Binder design against a Colletotrichum UPF0311 protein

The binder covers a surface made mostly of beta strands and the loops beside them on the target, a UPF0311 protein from Colletotrichum. It is a 78-residue minibinder that makes contact chiefly through its second helix. All structures here are computed, and so is every verdict on whether a substitution strengthens, weakens or maintains binding.

Target sequence: MLPSNIFNLATAGLLSSFAAVANAVPTHKDAGPLVPNAELLFQLKMTLGQSVNFGVGPRGNRFSDPITGGSFEGPKLTGVVLPVGADWGLLDARGQFEAITLFQFQTNDGANIFVRAEGPAPNGKGILYLTLETGVDAYYWVNQLMIVGVTNVERDQGFVTIDAWVLSRADAD

Starting binder: QRAVVSASPVIRQLRALYESGDPEFAEWFFNAYERYAAAREAALEEQLEDDPDDPSIRRQLEEIRELRAALEEFRRER

This is the structural model for those sequences.
């Protein structure tokens, strides 16, 4: 009986379900592309006011939804949405929606943070690019973050939710 | 120097959320503003001890106390 026949059939009974799995795991993890890490920064819920429709201009149908309040809650960042700002959304000639939202946070300890959110949100569901900006020392660390927001627009109910995630390199500590 | 959230727009939003929205979302919104208002009041009271004559701190403290009172009244009406 040749050992090569046993090794060729080594996975038929015992090995086929276990050895193939063991061999695949170490090499595939080391060889794959770098996958970014994502950590939750905050969950946001905010309310919208009366829309303004600017009609179909050269870039498409522009409108605005004022932001009237809300709250954000996360492990290091919690507070309310100030009632200043809007989404100046665009519905392009192909019916694709793009958000351009500028608004403001105030933390529970009184720090003001400027927020920009932009990107495609087809059918009110998008992943937006977010930036946070402040000069307050305790929150200065937000200026350096690469943030994506998983966004749901519930315009019929007059609110928006955003789950904000900080992206980082998989090889960073 | 830093403003606080005023009572009137918050109460208008809470009423709208309860009338046409999800009551669970409205309750979450209420609790978020209650926590915010309590935290801001405590911080402003501490700041006032350090600078008792600052009219901006006094105005903000008055406004946040008005928000807290309005939230309390809104809860009683429910």
């Amino acid at each position: 009986m040749l050992p090569s026949n046993i090794f060729n059939l080594a996975t038929a009974g015992l090995l086929s379900s276990f050895a193939a799995v063991a061999n695949a795991v170490p090499t595939h993890k080391d060889a794959g592309p770098l996958v970014p890490n994502a950590e939750l920064l905050f969950q946001l819920k905010m309310t919208l006011g009366q829309s303004v429709n600017f009609g179909v201009g050269p870039r498409g149908n522009r409108f605005s939804d004022p932001i009237t309040g809300g709250s954000f809650e996360g492990p290091k960042l919690t507070g309310v949405v100030l009632p200043v700002g809007a989404d100046w959304g665009l519905l392009d000639a192909r019916g694709q929606f793009e958000a351009i939202t500028l608004f403001q946070f105030q933390t529970n300890d009184g720090a003001n943070i400027f927020v920009r959110a932009e990107g495609p949100a087809p059918n009110g569901k998008g992943i937006l690019y977010l930036t946070l900006e402040t000069g307050v020392d305790a929150y200065y660390w937000v200026n350096q973050l690469m943030i994506v927001g998983v966004t749901n627009v519930e315009r019929d109910q007059g609110f928006v939710t955003i789950d904000a995630w900080v992206l980082s390199r998989a090889d960073a500590d | 120097q830093r403003a606080v959230v005023s009572a009137s727009p918050v109460i208008r939003q809470l009423r709208a959320l309860y009338e046409s929205g999800d009551p669970e979302f409205a309750e979450w919104f209420f609790n978020a503003y209650e926590r915010y208002a309590a935290a801001r009041e405590a911080a402003l009271e501490e700041q006032l001890e350090d600078d008792p004559d600052d009219p901006s701190i006094r105005r903000q403290l008055e406004e946040i106390r008005e928000l807290r009172a309005a939230l309390e009244e809104f809860r009683r009406e429910r």

At the start, the binder's Phe25, Trp28 and Phe29 lie over the target's Lys45, Thr47, Gly70, Ser71 and Phe159. Further along, the binder's Tyr33, Tyr36 and Arg40 meet the target's Val80, Gln106 and the Asn108 loop. Each design is made from the best design so far and compared with it.

Design 1 has arginine in place of Asp22, phenylalanine in place of Trp28 and serine in place of Ala32, and comes out far ahead in the prediction. Asp22 had no lasting contact, whereas Arg22 forms a salt bridge with the target's Glu154 and rests on its Phe159. Phe28 keeps the tryptophan's contacts with target Lys45 and Ser71 and adds Gln43 and Glu73. Alanine only grazed the surface, but the Ser32 hydroxyl hydrogen-bonds to target Ser71 and Glu73. The credit cannot be divided, and all three are carried forward.

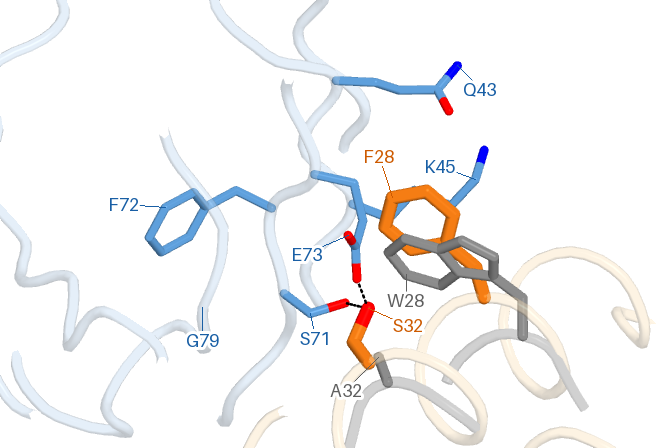
Phenylalanine in place of Trp28 and serine in place of Ala32 near Lys45, Ser71 and Glu73, with old side chains gray, new ones orange and target residues blue. Throughout, dashed lines are the polar contacts of just the one model drawn; some don't hold up in repeat predictions, and the text doesn't count them.

Design 2, with asparagine in place of Gln13, is predicted to be very damaging. Both amides in this first-helix position hydrogen-bond to the target's Thr47, but the binder's Phe28 and Ser32 now lose hold of target Glu73. The shorter side chain may alter how the binder sits.

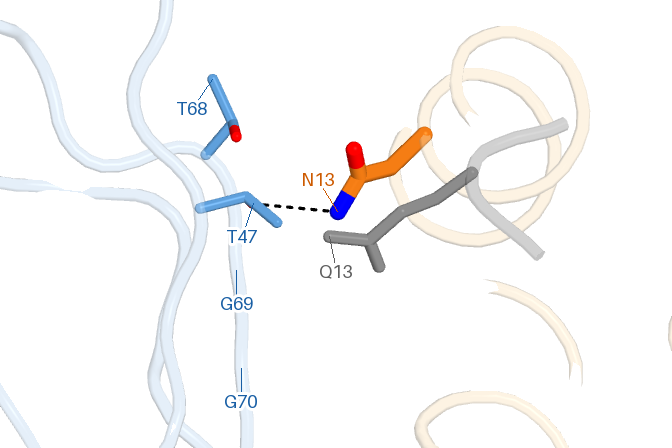
Asparagine in place of Gln13, with target Thr47, Thr68 and Gly69.

Design 3 puts glutamine in place of Arg35 and falls far behind in the prediction. The arginine formed a salt bridge with the target's Glu73, while neutral glutamine merely brushes its Asn108. The binder's Phe28 and Ser32 also leave Glu73, suggesting that the charge pair steadies its neighbours.

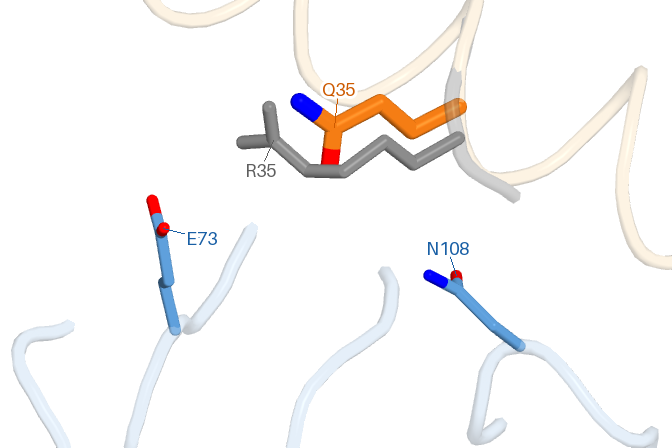
Glutamine in place of Arg35, with target Glu73 and Asn108.

Design 4 combines glutamine in place of Phe28, tryptophan in place of Phe29 and serine in place of Tyr33, and heavy damage is predicted. No reliable complex emerges. The old rings covered the target's Lys45, Thr47, Gly70 and Val80, so lost packing or crowding by tryptophan could be responsible.

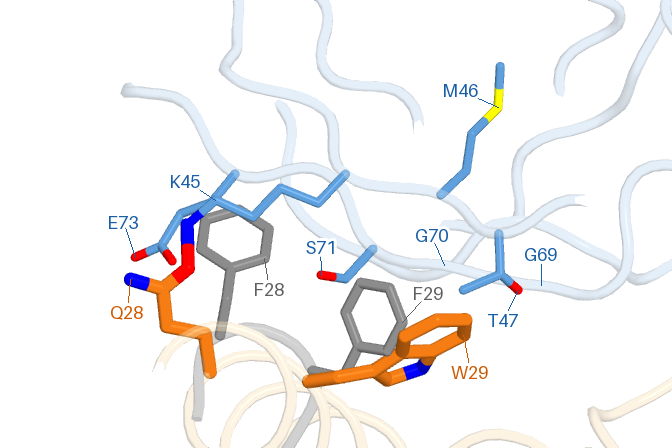
Glutamine in place of Phe28 and tryptophan in place of Phe29, with target Lys45, Thr47 and Gly70.

Design 5 has aspartate in place of Arg22, isoleucine in place of Phe25 and alanine in place of Ser32. It comes out far behind in the prediction, with its placement uncertain. The substitutions remove the charge that paired with target Glu154, the ring on its Lys45 and Phe159, and the hydroxyl that bonded to its Ser71, and their effects cannot be separated.

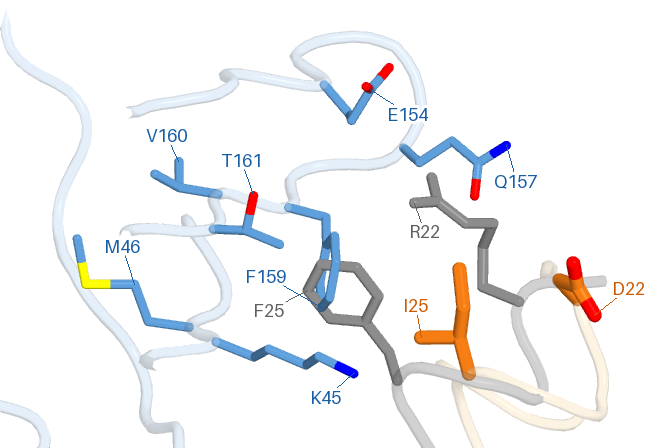
Isoleucine in place of Phe25 and aspartate in place of Arg22, with target Lys45, Glu154 and Phe159.

In design 6, alanine in place of Leu17, glutamine in place of Glu24 and tryptophan in place of Tyr36 are together predicted to be very damaging. The binder finds no convincing position. Leu17 lay against the target's Phe159, and Tyr36 both packed on its Val80 and hydrogen-bonded to its Gln106, a pairing that the bulkier tryptophan may not reproduce.

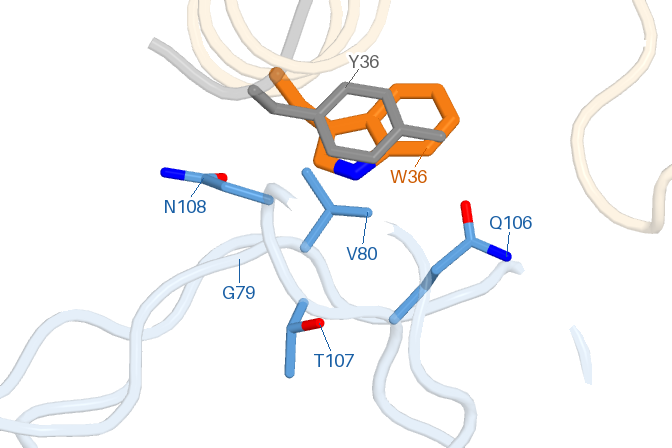
Tryptophan in place of Tyr36, with target Val80, Gln106 and Asn108.

Design 7 carries tyrosine in place of Arg22 and ends far behind in the prediction, without a trustworthy binding mode. Tyrosine cannot form arginine's salt bridge with the target's Glu154, and its rigid ring may also fit this binder loop poorly.

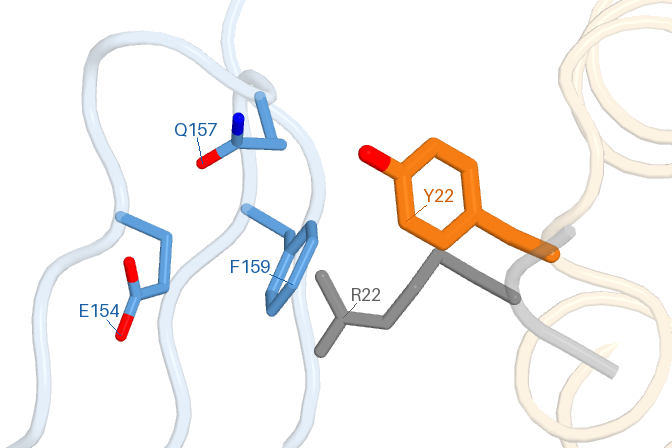
Tyrosine in place of Arg22, with target Glu154 and Phe159.

Design 8, with glycine in place of Ala3, comes out behind in the prediction. The backbone hydrogen bond to the target's Gln106 survives, and the binder's Gln1 even gains contact with target Gly110 and Ala111. The contacts do not explain the loss, though glycine may loosen this terminal loop.

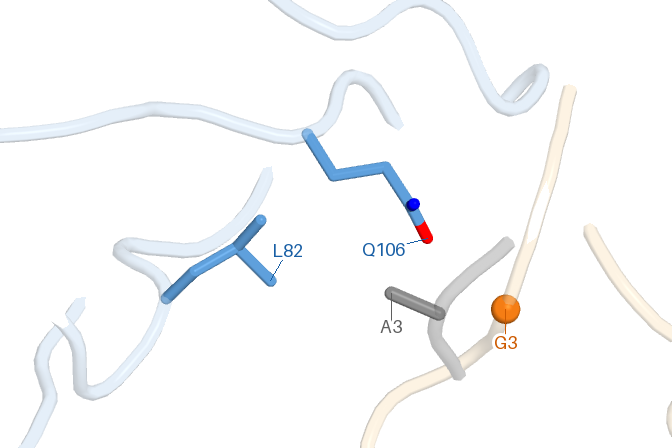
Glycine in place of Ala3, with target Leu82 and Gln106.

Design 9 brings tyrosine in place of Val4, tyrosine in place of Phe28 and leucine in place of Arg40, a combination predicted to be damaging. Tyr4 rests on the target's Gln106, which valine only skimmed, but Tyr28 retains just the contact with target Lys45. Leu40 keeps a backbone bond to target Asn108 and still touches Asp109, yet gives up arginine's hydrogen bond to Gln106. The losses seem to outweigh the gains.

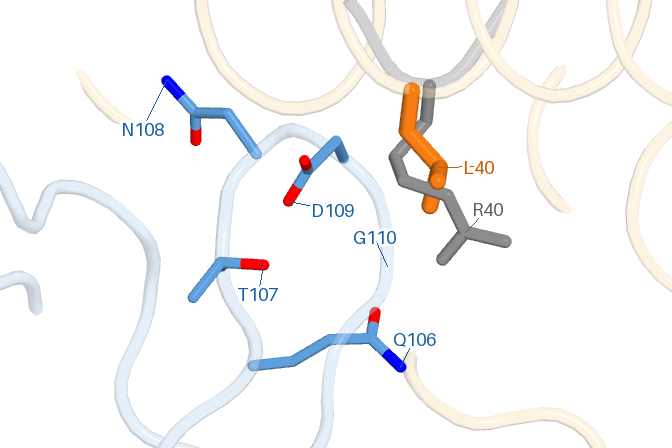
Leucine in place of Arg40, with target Gln106, Asn108 and Asp109.

Design 10 has isoleucine in place of Glu24 and drops far behind in the prediction, with no dependable pose. The glutamate scarcely reached the target's Lys45, so direct contacts explain little. A charge near that lysine may help, or beta-branched isoleucine may weaken the helix.

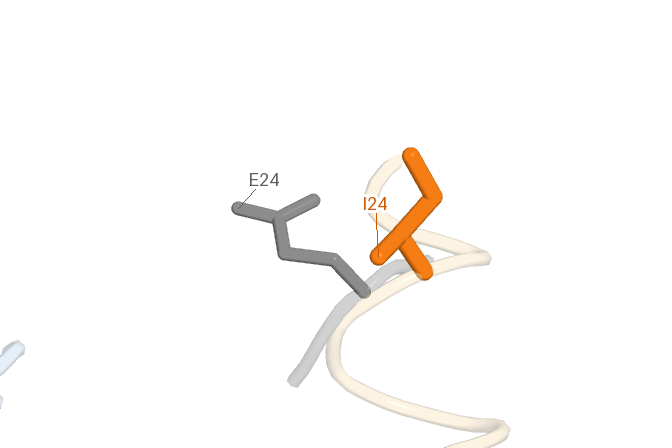
Isoleucine in place of Glu24, laid onto the earlier pose, with no target residue near enough to draw.

For design 11, with glutamate in place of Pro9, aspartate in place of Arg22 and tryptophan in place of Tyr36, the predicted damage is severe. Its docking is unresolved. Pro9 had no stable contact, but Asp22 could repel the target's Glu154, and Trp36 again removes the tyrosine that bonded to its Gln106.

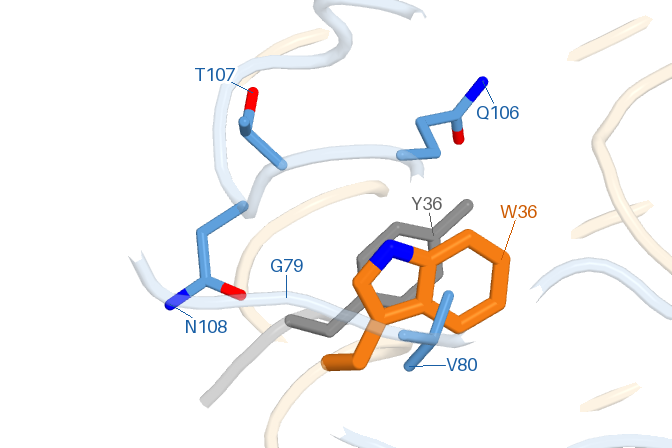
Tryptophan in place of Tyr36, with target Val80, Gln106 and Asn108.

Design 12 places glutamine in place of Tyr33 and comes out far behind in the prediction. The ring lay on the target's Val80, and without it no credible complex forms. A flexible amide probably replaces aromatic packing poorly, whether against the target or within the binder.

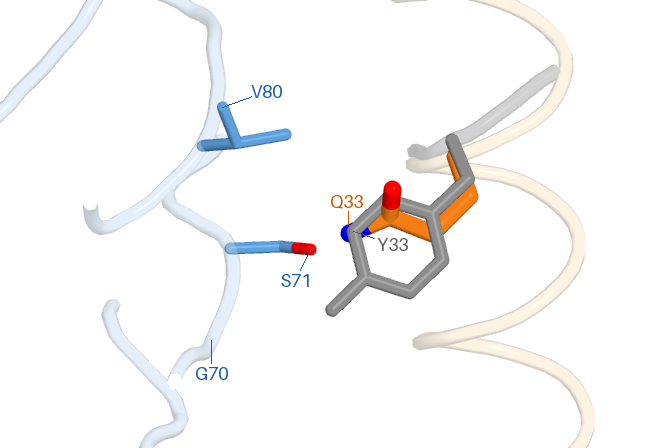
Glutamine in place of Tyr33, with target Gly70, Ser71 and Val80.

Design 13 has phenylalanine in place of Glu24, asparagine in place of Tyr36 and lysine in place of Arg40, and is predicted to be highly damaging. The binder cannot be placed with confidence. Tyr36 and Arg40 both hydrogen-bonded to the target's Gln106, so this end of the interface may suffer, although position 24 could also contribute.

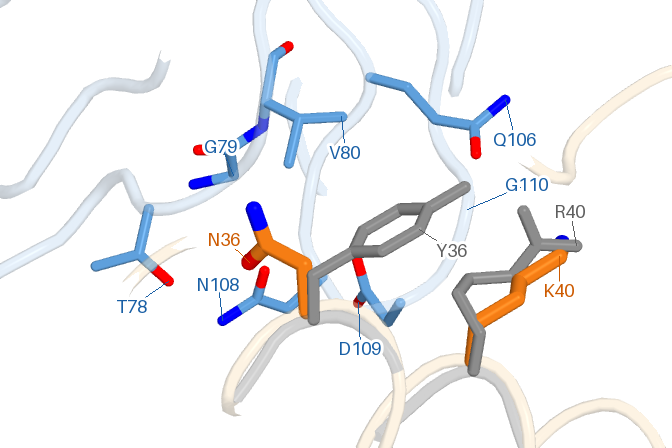
Asparagine in place of Tyr36 and lysine in place of Arg40, laid onto the earlier pose, with target Val80, Gln106 and Asp109.

Design 14, with glutamine in place of Tyr36 alone, lands far behind in the prediction and has no settled pose. Glutamine can hydrogen-bond but has no ring to lay on the target's Val80. Together with the tryptophan and asparagine designs, this suggests that the site suits tyrosine's particular shape and hydroxyl.

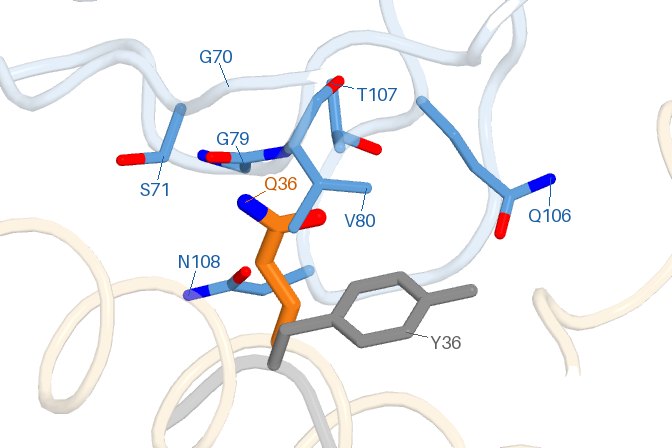
Glutamine in place of Tyr36, laid onto the earlier pose, with target Val80, Gln106 and Asn108.

Design 15 has glutamine in place of Phe25 and comes out ahead in the prediction. The ring touched the target's Lys45, Phe159 and Thr161, while glutamine keeps only Phe159. The binder's Pro9 now meets target Pro83, and its Gln13 bonds to the backbone of target Gly69, so a slimmer residue may let the first helix settle. Arg22 loses its salt bridge to target Glu154, which is therefore dispensable here. Gln25 is carried forward.

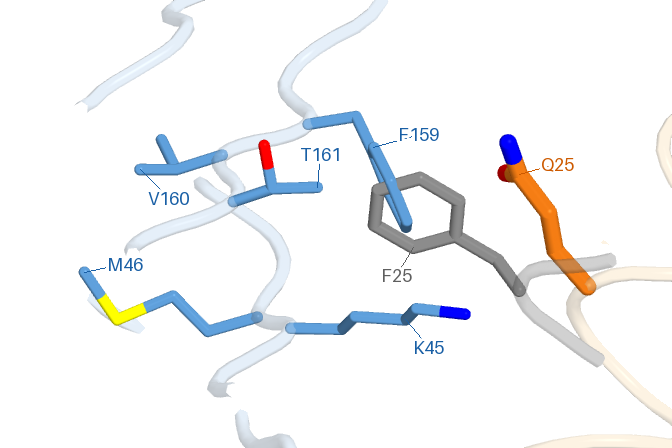
Glutamine in place of Phe25, with target Lys45, Phe159 and Thr161.

In design 16, leucine in place of Phe29 is predicted to be advantageous. Phenylalanine spread across the target's Lys45, Met46, Thr47, Gly70 and Phe159, whereas leucine sits on Thr47 and Gly69. The binder shifts, its Gln25 hydrogen-bonding to the backbone of target Leu48 and its Gln13 switching to that of Thr68. The smaller side chain seems to allow these backbone bonds, and it is kept.

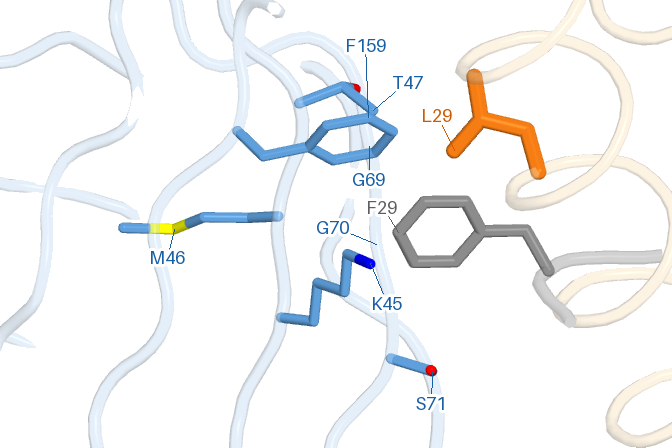
Leucine in place of Phe29, with target Lys45, Thr47 and Gly69.

Design 17 has valine in place of Pro9 and finishes far behind in the prediction. Proline had no persistent contact, and valine only grazes the target's Pro83. The binder's Tyr33 regains target Val80, but Gln13 loses its bond to the backbone of target Thr68, and Gln25 its bonds to Leu48 and Gly158. Proline may help by shaping the first helix.

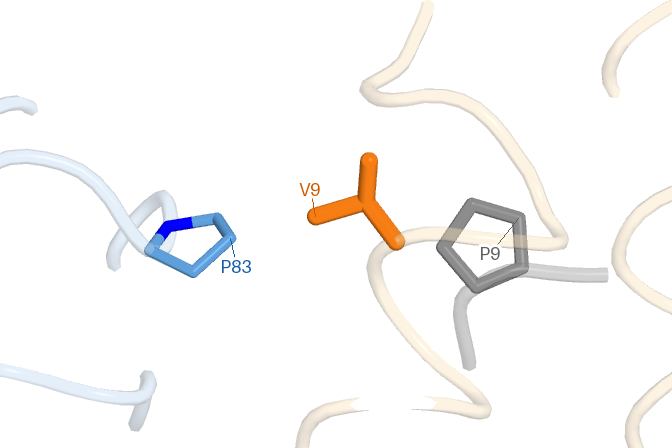
Valine in place of Pro9, with target Pro83.

The best overall is design 16, which carries Arg22, Gln25, Phe28, Leu29 and Ser32 and comes out far ahead of the start, with a confidently predicted interface.

Final binder: QRAVVSASPVIRQLRALYESGRPEQAEFLFNSYERYAAAREAALEEQLEDDPDDPSIRRQLEEIRELRAALEEFRRER

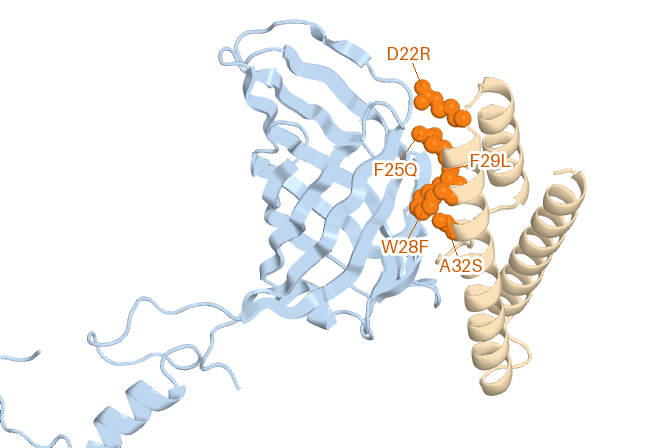
The final complex, with the target pale blue, the binder pale orange and side chains that differ from the start as orange spheres.

The predictions favor moderately sized side chains over the target's Lys45, Thr47 and Gly70, with leucine at binder position 29 and, from a combined change, phenylalanine at 28 and serine at 32 to bond with target Ser71. They favor glutamines at 13 and 25, which reach the target's backbone at Thr68 and at Leu48, Gln157 and Gly158. At the other end, they favor Tyr36 on the target's Val80 and Gln106, with Ala3 bonding to Gln106 and Arg40 against the Asp109 loop.

The predictions argue against shortening Gln13, replacing Tyr36 or putting glycine at position 3. They also advise caution at Pro9, Arg22, Glu24, Tyr33 and Arg35, where the single substitutions tried were very damaging even though these residues make little direct contact in the final model.